# Reading an Acidic Loop and Its Neighbouring Strand: A Two-Helix Minibinder on 6-Carboxy-5,6,7,8-tetrahydropterin Synthase

The most distinctive residue of this site is a glutamate on a loop of the target, where three arginines of the starting binder converge. The target is 6-carboxy-5,6,7,8-tetrahydropterin synthase, and the binder is a minibinder of 67 residues. Both the structures and the verdicts on each replacement are computed, not measured, so whether any of these proteins really binds is unknown.

Target sequence: MAAFRIRVNHENLKFSSAHFVLFGNGQCESLHGHNYRAWVELEGSLQPSDYVMDFLAVKPLLKQICERLDHRMLLPTENEDLKIREGSSVVEVIYGAKQYSFPAEDVLLLPIHNATAELLARYICGELKTEIKNRYGGEGVVTIRVGVQESFGQEASYEEAF

Starting design: RRYSRAFIRAAETAERILRSRLERGLPLDEAALERLRENAEIQFGLSEAEWAELRPILERIAAELRQ

Predicted complex (target, then binder):
């Protein structure tokens, strides 16, 4: 049985964020950032409109997610070794011998275990799937796939059933 | 029963961490429990007495999820 796929990839689907990856042995990367890019693919059958899903319906949703991530320090809340103390104006972070202090407005807490491109792709995928279903329903869509590129040639993707 | 705001926040965070560990195939062993205890203390100021109440809840959740 044939299936159709659409891909939404545009120069404005991007976010510049700071992070570090936790290695699970008491060590982590030095703090740094990437100019991330994101894209989405939807796979499924055609609706009576002869679309799987209208590009103009999907693009703004992914853009809004990217805007929430943009210019933020990304901190994973599901890592047992990363301690995050939220104050009203400052977020303090402790990991092993390392300590950090960030303005609260610069921090974005994410429900992920680690701020890897793989787990960002999964996070964005879940958020986008929820938004598409809430706004448009997505009848006939079978698969959603999200990619996150952290630099040229370095991309991770996550796919799940719609 | 009425729990402090710190207890509620610590319990929610600890449960998310626990679920993430189990999805990754990692058990709730003594080392994991100590990491969760330290996390709750540092992030939310959870007392030793409050941890004594939270720990068996987490153990029950872990046991139920493994079925």
């Amino acid at each position: 049985m044939a299936a159709f796929r659409i891909r939404v990839n545009h120069e404005n689907l991007k976010f510049s964020s700071a992070h570090f990856v936790l290695f699970g042995n008491g060590q982590c990367e030095s703090l740094h950032g990437h100019n991330y890019r994101a894209w989405v693919e939807l796979e499924g059958s055609l609706q009576p409109s002869d679309y799987v899903m209208d590009f103009l319906a999907v693009k703004p949703l992914l853009k809004q997610i990217c805007e929430r991530l943009d210019h933020r320090m990304l901190l994973p809340t599901e890592n047992e070794d990363l301690k995050i103390r939220e104050g009203s104006s400052v977020v303090e972070v402790i990991y092993g011998a390392k300590q950090y202090s960030f303005p609260a407005e610069d921090v974005l807490l994410l429900p992920i275990h680690n701020a890897t491109a793989e787990l960002l792709a999964r996070y964005i995928c879940g958020e986008l799937k929820t938004e598409i279903k809430n706004r448009y329903g997505g009848e006939g869509v079978v698969t959603i796939r999200v990619g996150v590129q952290e630099s040229f040639g370095q991309e991770a993707s996550y796919e799940e059933a719609f | 029963r009425r729990y402090s705001r710190a207890f509620i926040r610590a319990a929610e965070t600890a449960e998310r961490i626990l679920r993430s560990r189990l999805e990754r195939g990692l058990p709730l062993d003594e080392a994991a429990l100590e990491r969760l205890r330290e996390n709750a203390e540092i992030q939310f100021g959870l007392s030793e007495a409050e941890w004594a109440e939270l720990r068996p809840i987490l153990e029950r959740i872990a046991a139920e999820l493994r079925q």

The glutamate is Glu80 of the target. It shares its loop with two more acids, Glu78 and Asp81, and the chain then runs into a strand carrying Lys83, Ile84, Arg85 and Glu86. The site therefore changes character over a short distance, from negative loop to a strand that mixes basic, greasy and acidic side chains.

The starting binder meets it with two helices. From helix 1, Arg21 and Arg24 form salt bridges with Glu80, Arg24 also hydrogen-bonds to His113 of the target, and Arg9 pairs with Glu86. Arg16, Ile17 and Ser20 lie against Glu78. From helix 2, Arg35 bridges to Glu80 and Asp81, Glu38 pairs with Lys83, Asn39 hydrogen-bonds to the target's backbone, and Ile42 and Gln43 cover the strand. Below, "the template" means the best design so far, and each mutant is compared with it.

## 1. Arg24 to Pro

The replacement of Arg24 by Pro in helix 1 of the binder ranks far worse than the template, which stays unchanged. In the template, Arg24 makes a salt bridge with Glu80 of the target and both touches and hydrogen-bonds to His113. The mutant's complex is not modelled with confidence, so its new contacts cannot be read. Proline has no charge to offer Glu80 and is poorly tolerated inside a helix, which probably accounts for the large drop.

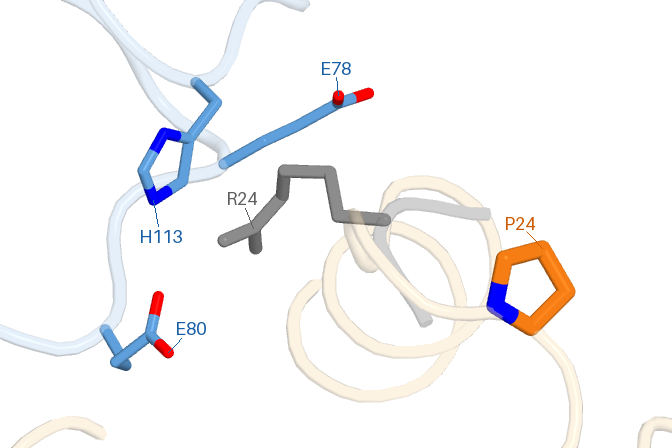
Arg24 to Pro, laid onto the earlier design's pose, with the old side chain in gray, the new one in orange and target residues Glu78, Glu80 and His113 in blue. In every panel, a dashed line is a polar contact in that particular model; the text counts only contacts that most of the models share.

## 2. Glu38 to Asp

Replacing Glu38 in helix 2 with Asp is predicted to be neutral, and the template is kept. Glu38 lies against Lys83 of the target and forms a salt bridge with it. Asp38 keeps the salt bridge but loses the packing, as expected of a side chain one carbon shorter. The likely reason for the even result is that the negative charge facing Lys83 survives.

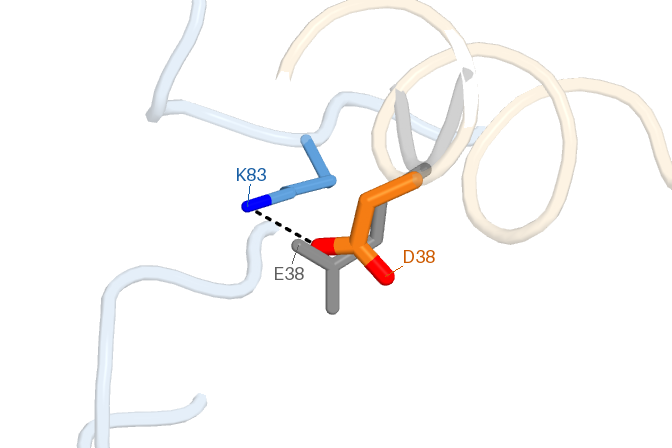
Glu38 to Asp, beside target residue Lys83.

## 3. Asn39 to Gln

With Asn39 of helix 2 replaced by Gln, the modelled interaction gets stronger, and the mutant becomes the new template. Asn39 hydrogen-bonds to the backbone of Glu80 and Leu82 in the target. Gln39 bonds instead to the backbone of Asn79 and Leu82, and it also packs against Glu80. Nearby, Gln43 of the binder gains a hydrogen bond to the backbone of Ile84. The longer side chain keeps the same amide group, and its added reach may be what secures the extra contact with the loop.

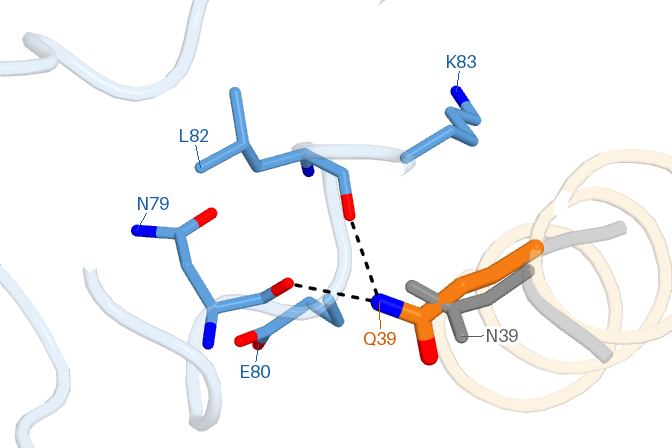
Asn39 to Gln, with target residues Asn79, Glu80, Leu82 and Lys83.

## 4. Gln39 to Glu

The replacement of the new Gln39 by Glu is predicted to be strongly deleterious, so Gln39 remains in the template. Gln39 holds the backbone of Asn79 and Leu82 and rests against Glu80. Glu is almost the same size, yet the model finds no reliable placement for this mutant. The change is essentially one of charge: a neutral amide becomes a negative carboxylate close to the target's Glu80 and Asp81, where repulsion is the likely penalty.

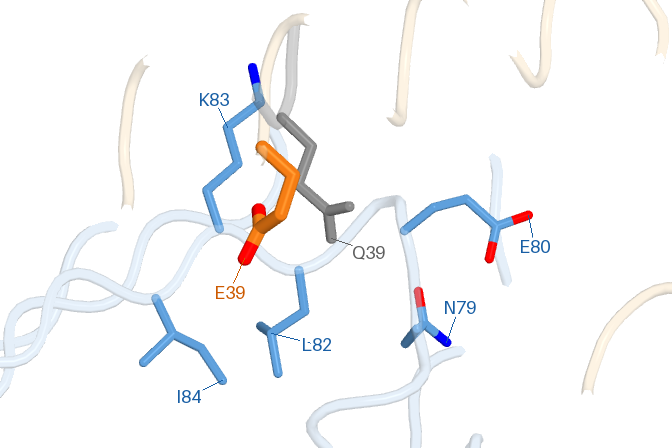
Gln39 to Glu, with target residues Asn79, Glu80, Leu82, Lys83 and Ile84.

## 5. Gln43 to Trp

Trp in place of Gln43, on helix 2, makes for a mutant that is expected to be a much weaker binder than the template, which does not change. Gln43 sits over the target's strand, touching Ile84 and hydrogen-bonding to its backbone. Once Trp is there, the complex can no longer be placed with confidence. Trp is far bulkier and lacks the amide group, so a poor fit and a lost backbone hydrogen bond are both plausible causes.

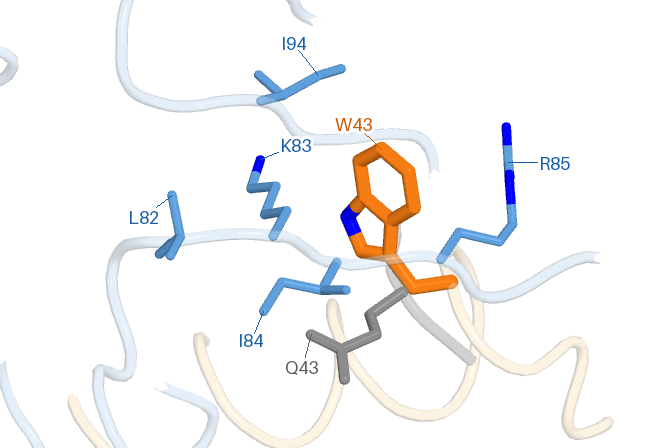
Gln43 to Trp, with target residues Leu82, Lys83, Ile84, Arg85 and Ile94.

## 6. Ala14 to Gly with Ile42 to Phe

This mutant carries two replacements, Ala14 to Gly in helix 1 and Ile42 to Phe in helix 2. Together they rank better than the template, and both are carried forward. Position 14 has no lasting contact with the target before or after. At position 42, Ile touches only Lys83, whereas Phe spreads over Lys83, Ile84, Arg85 and Ile94. Glu38 of the binder loses its packing against Lys83 in the exchange. The broad, nonpolar ring of Phe suits the greasy patch formed by Ile84 and Ile94, which may explain the gain, but the pair was not separated and Gly14 may contribute too.

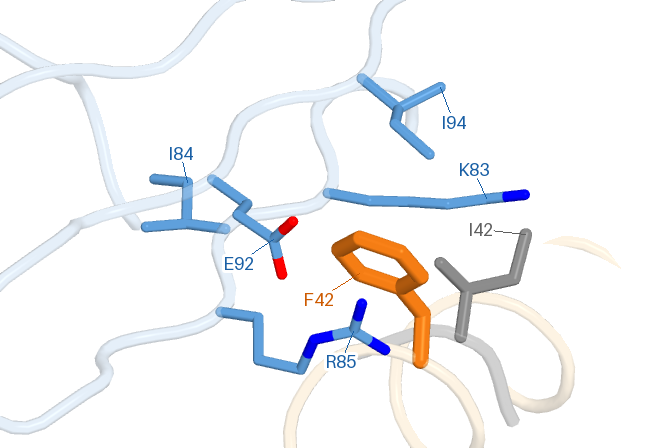
Ile42 to Phe, with target residues Lys83, Ile84, Arg85, Glu92 and Ile94.

## 7. Arg35 to His

For the replacement of Arg35 in helix 2 by His, predicted binding is far weaker, and the template keeps its arginine. Arg35 packs against Glu80 of the target and forms salt bridges with both Glu80 and Asp81. The His35 mutant has no dependable modelled pose from which to read contacts. His is shorter than Arg and mostly uncharged at neutral pH, so it is a weak substitute between two acids.

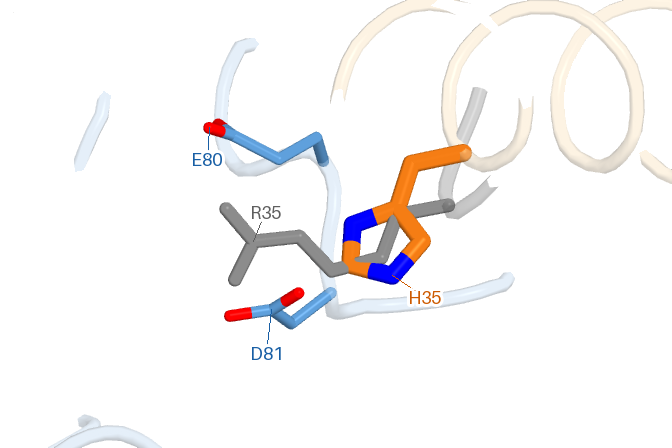
Arg35 to His, with target residues Glu80 and Asp81.

## 8. Phe42 to Lys

Lys in place of Phe42 ranks far worse, and the template retains the aromatic ring. Phe42 lies across Lys83, Ile84, Arg85 and Ile94 of the target. The Lys42 mutant yields no trustworthy arrangement of the two proteins. A positive side chain here would sit near two others, Lys83 and Arg85, while giving up the nonpolar surface offered to the isoleucines, and both effects plausibly count against it.

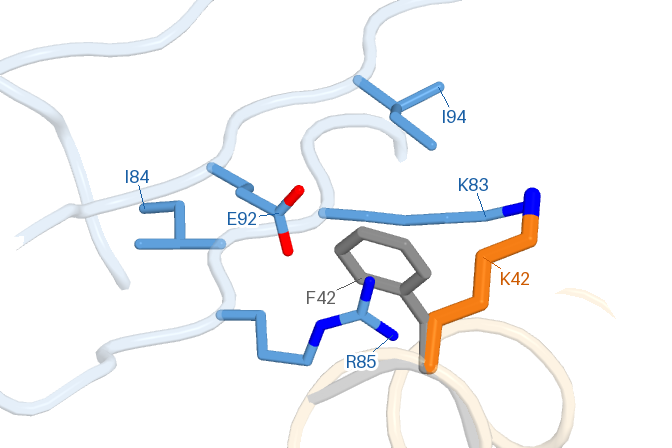
Phe42 to Lys, laid onto the earlier design's pose, with target residues Lys83, Ile84, Arg85, Glu92 and Ile94.

## 9. Gln43 to Asn

Shortening Gln43 to Asn is predicted to be beneficial, and Asn43 enters the template. The direct contacts look the same before and after: each side chain packs against Lys83 and Ile84 of the target and hydrogen-bonds to the backbone of Ile84. The one listed difference lies elsewhere, where Gln39 of the binder now packs against Glu80. The amide group is preserved, which fits the retained hydrogen bond, but the contacts do not fully explain why the shorter version comes out ahead.

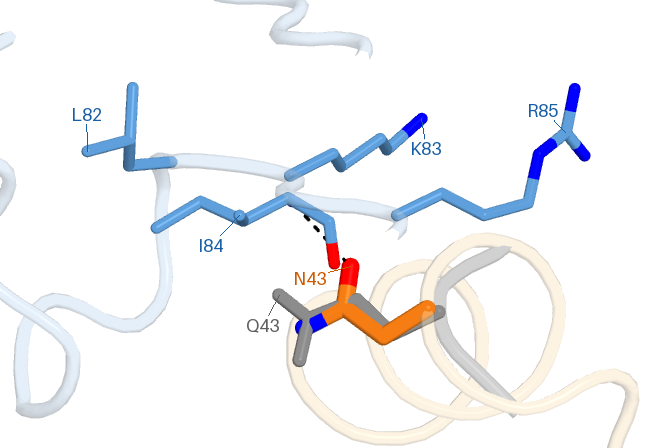
Gln43 to Asn, with target residues Leu82, Lys83, Ile84 and Arg85.

## 10. Ile17 to Met with Phe42 to Tyr

Here Ile17 of helix 1 becomes Met and Phe42 of helix 2 becomes Tyr. The double mutant is expected to be a much weaker binder, and neither replacement is kept. Strikingly, both new side chains touch the same target residues as the old ones: Glu78 and Glu80 for position 17, and Lys83, Ile84, Arg85 and Ile94 for position 42. The losses appear next door, where Arg35 gives up its salt bridge with Glu80 while still packing against it, and Gln39 no longer packs there. Why this happens is not clear from the contacts, and the two replacements cannot be judged separately.

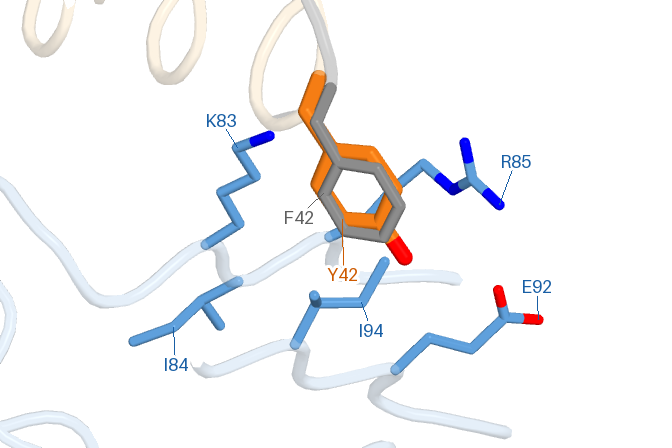
Phe42 to Tyr, with target residues Lys83, Ile84, Arg85, Glu92 and Ile94.

## 11. Thr13 to Arg with Arg37 to Lys

Thr13 in helix 1 is replaced by Arg, and Arg37 in helix 2 by Lys. The pair is predicted to be neutral, leaving the template as it is. Thr13 only grazes Thr77 of the target, while Arg13 packs against it properly. Position 37 has no lasting contact in either form, and Lys preserves its positive charge. The added touch at Thr77, a small polar residue that offers no charge to an arginine, seems to be worth little.

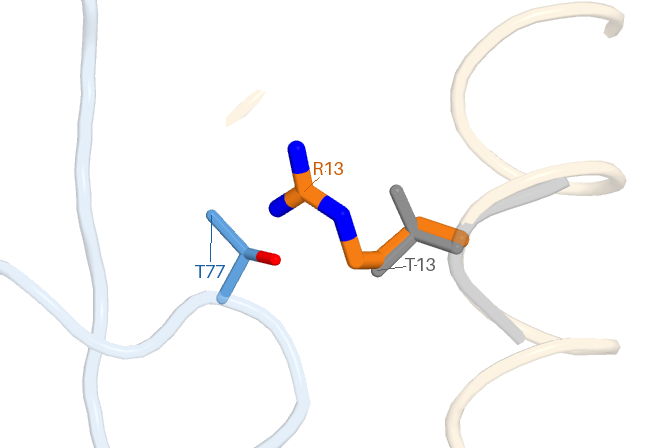
Thr13 to Arg, with target residue Thr77.

## 12. Thr13 to Arg

Made alone, the Thr13 replacement by Arg again ranks about level with the template, which stands. Arg13 packs against Thr77 where Thr13 hardly reached it. Around Glu80 there is a small trade: Arg35 of the binder gains packing and Gln39 loses it. The single mutant supports the same inference as the pair, that more contact with Thr77 adds little by itself.

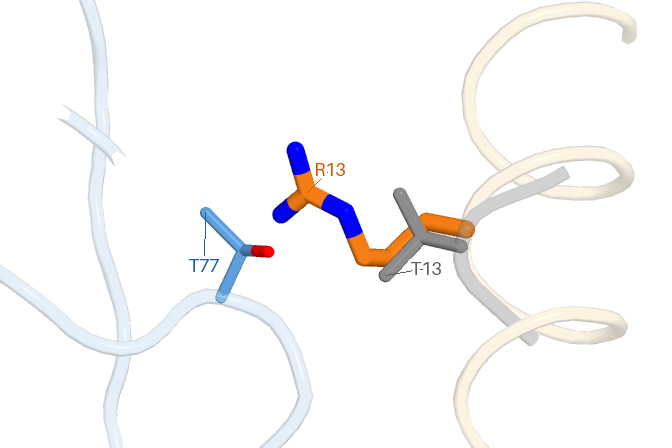
Thr13 to Arg as a single replacement, with target residue Thr77.

## 13. Ile8 to Arg

When Ile8, near the start of helix 1, gives way to Arg, predicted binding is about the same, and the template is retained. Neither side chain has a lasting contact with the target. The only listed change is that Gln39 no longer packs against Glu80. With position 8 out of contact, even a switch from greasy to charged has little to act on at the interface.

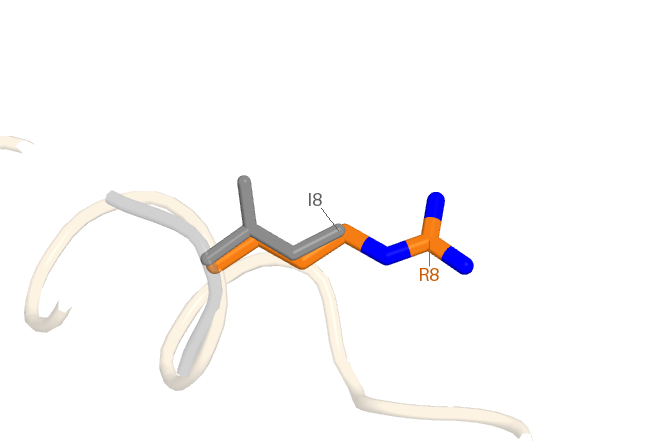
Ile8 to Arg, where no target residue is close enough to be drawn.

## 14. Leu22 to Lys with Leu26 to Ala

Leu22 of helix 1 becomes Lys and Leu26, in the loop that follows, becomes Ala. The modelled interaction is essentially unchanged, and the template is not replaced. None of the four side chains involved, old or new, holds a contact with the target. Arg35 gains some packing against Glu80, with no visible benefit. Distance from the target is the simplest explanation for the flat result.

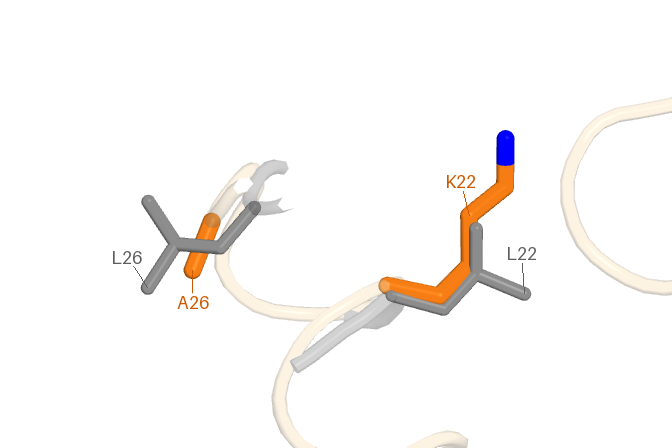
Leu22 to Lys and Leu26 to Ala, where no target residue is close enough to be drawn.

## 15. Arg24 to Tyr

Tyr in place of Arg24 is predicted to be severely deleterious, and the arginine stays in the template. Arg24 combines a salt bridge to Glu80 of the target with packing and a hydrogen bond at His113. Tyr24 still packs against His113 but loses the other two interactions, and the binder settles in a different position on the target. An aromatic ring can lie against a histidine, but it carries no positive charge for Glu80, and that is probably the costly loss.

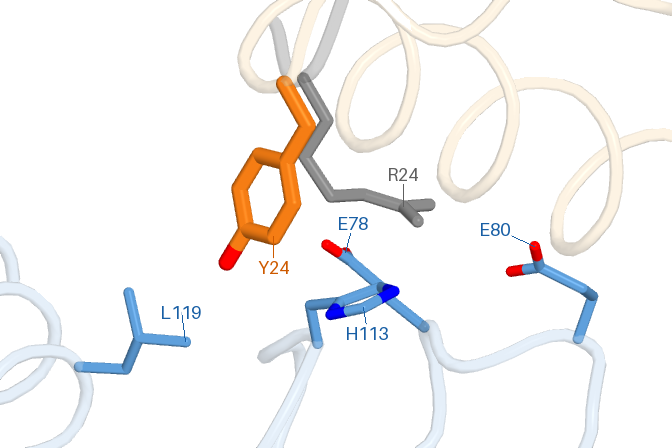
Arg24 to Tyr, with target residues Glu78, Glu80, His113 and Leu119.

## 16. Asn43 to Asp

Exchanging Asn43 for Asp ranks far worse, so the template keeps its amide. Asn43 packs against Lys83 and Ile84 of the target and hydrogen-bonds to the backbone of Ile84. The mutant has no well-defined modelled complex. Asp matches Asn closely in size, and a negative charge near Lys83 might look attractive, yet the neutral amide appears to matter more here.

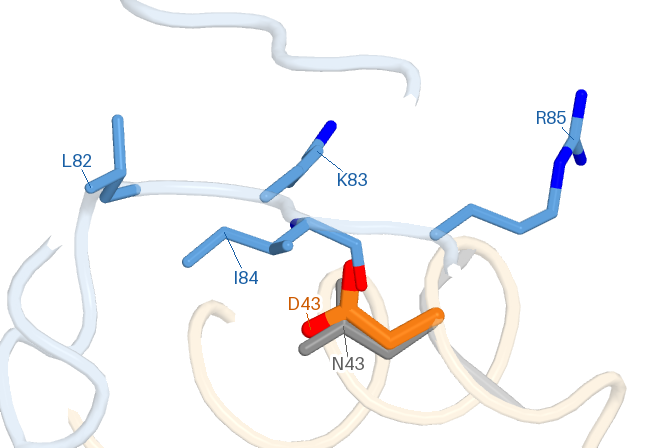
Asn43 to Asp, laid onto the earlier design's pose, with target residues Leu82, Lys83, Ile84 and Arg85.

## 17. Asn43 to Phe

With Phe replacing Asn43, the mutant is expected to bind far more weakly, and the template is unaltered. The side chain being removed is the one that hydrogen-bonds to the backbone of Ile84 in the target and packs against Lys83 and Ile84. No confident model of the new complex emerges. Phe is larger and cannot form that side-chain hydrogen bond, which is a likely reason for the loss.

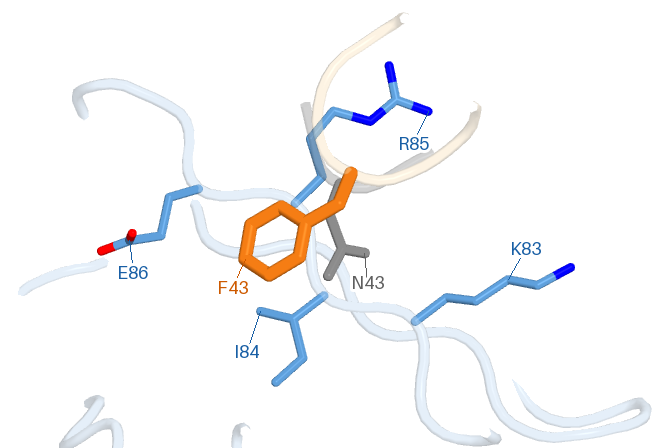
Asn43 to Phe, with target residues Lys83, Ile84, Arg85 and Glu86.

## 18. Arg24 to Tyr with Phe42 to Ile

The last mutant joins Arg24 to Tyr in helix 1 with Phe42 to Ile in helix 2. It ranks far worse than the template, and neither replacement is adopted. Arg24 serves Glu80 and His113 of the target, while Phe42 covers Lys83, Ile84, Arg85 and Ile94. Their substitutes leave the complex without a reliable pose. Tyr24 alone is already predicted to be severely harmful, so the loss of positive charge may be enough to explain the result, and the share due to Ile42 remains unknown.

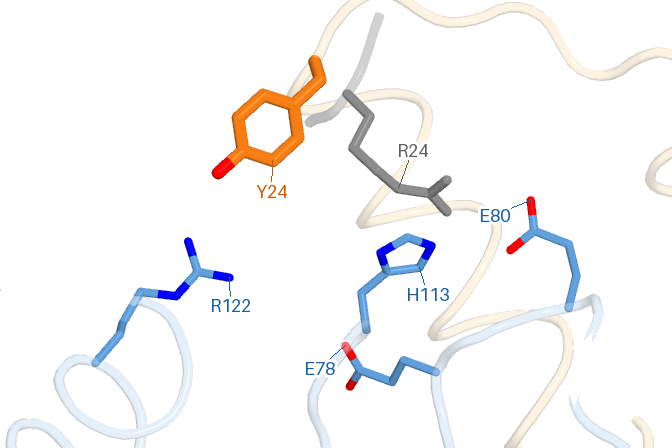
Arg24 to Tyr, laid onto the earlier design's pose, with target residues Glu78, Glu80, His113 and Arg122.

## The final design

The best design is the template left standing after the Gln43 to Asn replacement. It differs from the start by Ala14 to Gly, Asn39 to Gln, Ile42 to Phe and Gln43 to Asn, and it is expected to be a far stronger binder than the starting design. Its modelled interface is confident. Besides the contacts already described, Arg16 now forms a salt bridge with Glu78 of the target, and Glu23 forms one with Arg122.

Final design: RRYSRAFIRAAETGERILRSRLERGLPLDEAALERLREQAEFNFGLSEAEWAELRPILERIAAELRQ

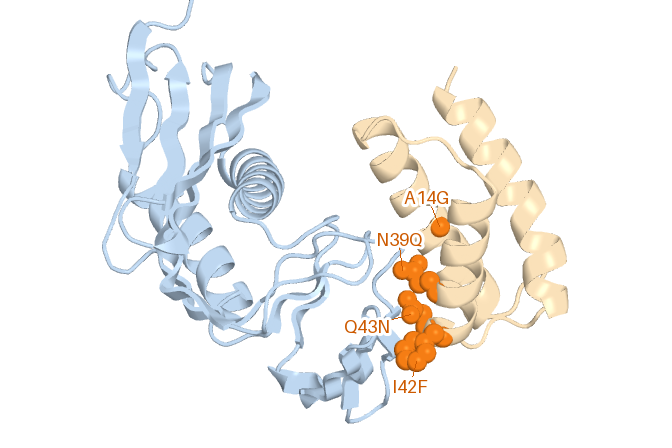
The whole final complex, with the target in pale blue, the binder in pale orange and the side chains that differ from the start as orange spheres.

## What this target wants from a binder

The predictions favor positive charge facing the acidic loop. Arg24 and Arg35 of the binder, which answer Glu80 and Asp81, are the clearest cases: Pro or Tyr at 24 and His at 35 all rank far worse. Arg9, Arg16 and Arg21 also pair with target acids, but no replacement tests them.

Where the loop meets the strand, the predictions favor neutral amides that hydrogen-bond to the target's backbone. Position 39 prefers the longer Gln to Asn, and position 43 the shorter Asn to Gln, so length has to be tuned site by site. An acid at either position is predicted to be very harmful, as are the large aromatics Trp and Phe at 43.

Over Ile84 and Ile94, position 42 appears to want a broad, nonpolar side chain. Phe arrives there alongside Gly14, so its credit is shared, but Lys in its place fails clearly. Tyr and Ile fail only in company with other replacements, which leaves their own effects open.

Elsewhere there is more freedom. Asp does as well as Glu at position 38, though this was tested only in the starting design. Added contact with Thr77 from position 13 brings no predicted gain, and the replacements tried at positions 8, 22 and 26, away from the target, change little. What the predictions advise avoiding is lost positive charge at 24 and 35, negative charge at 39 and 43, bulk at 43, and positive charge at 42.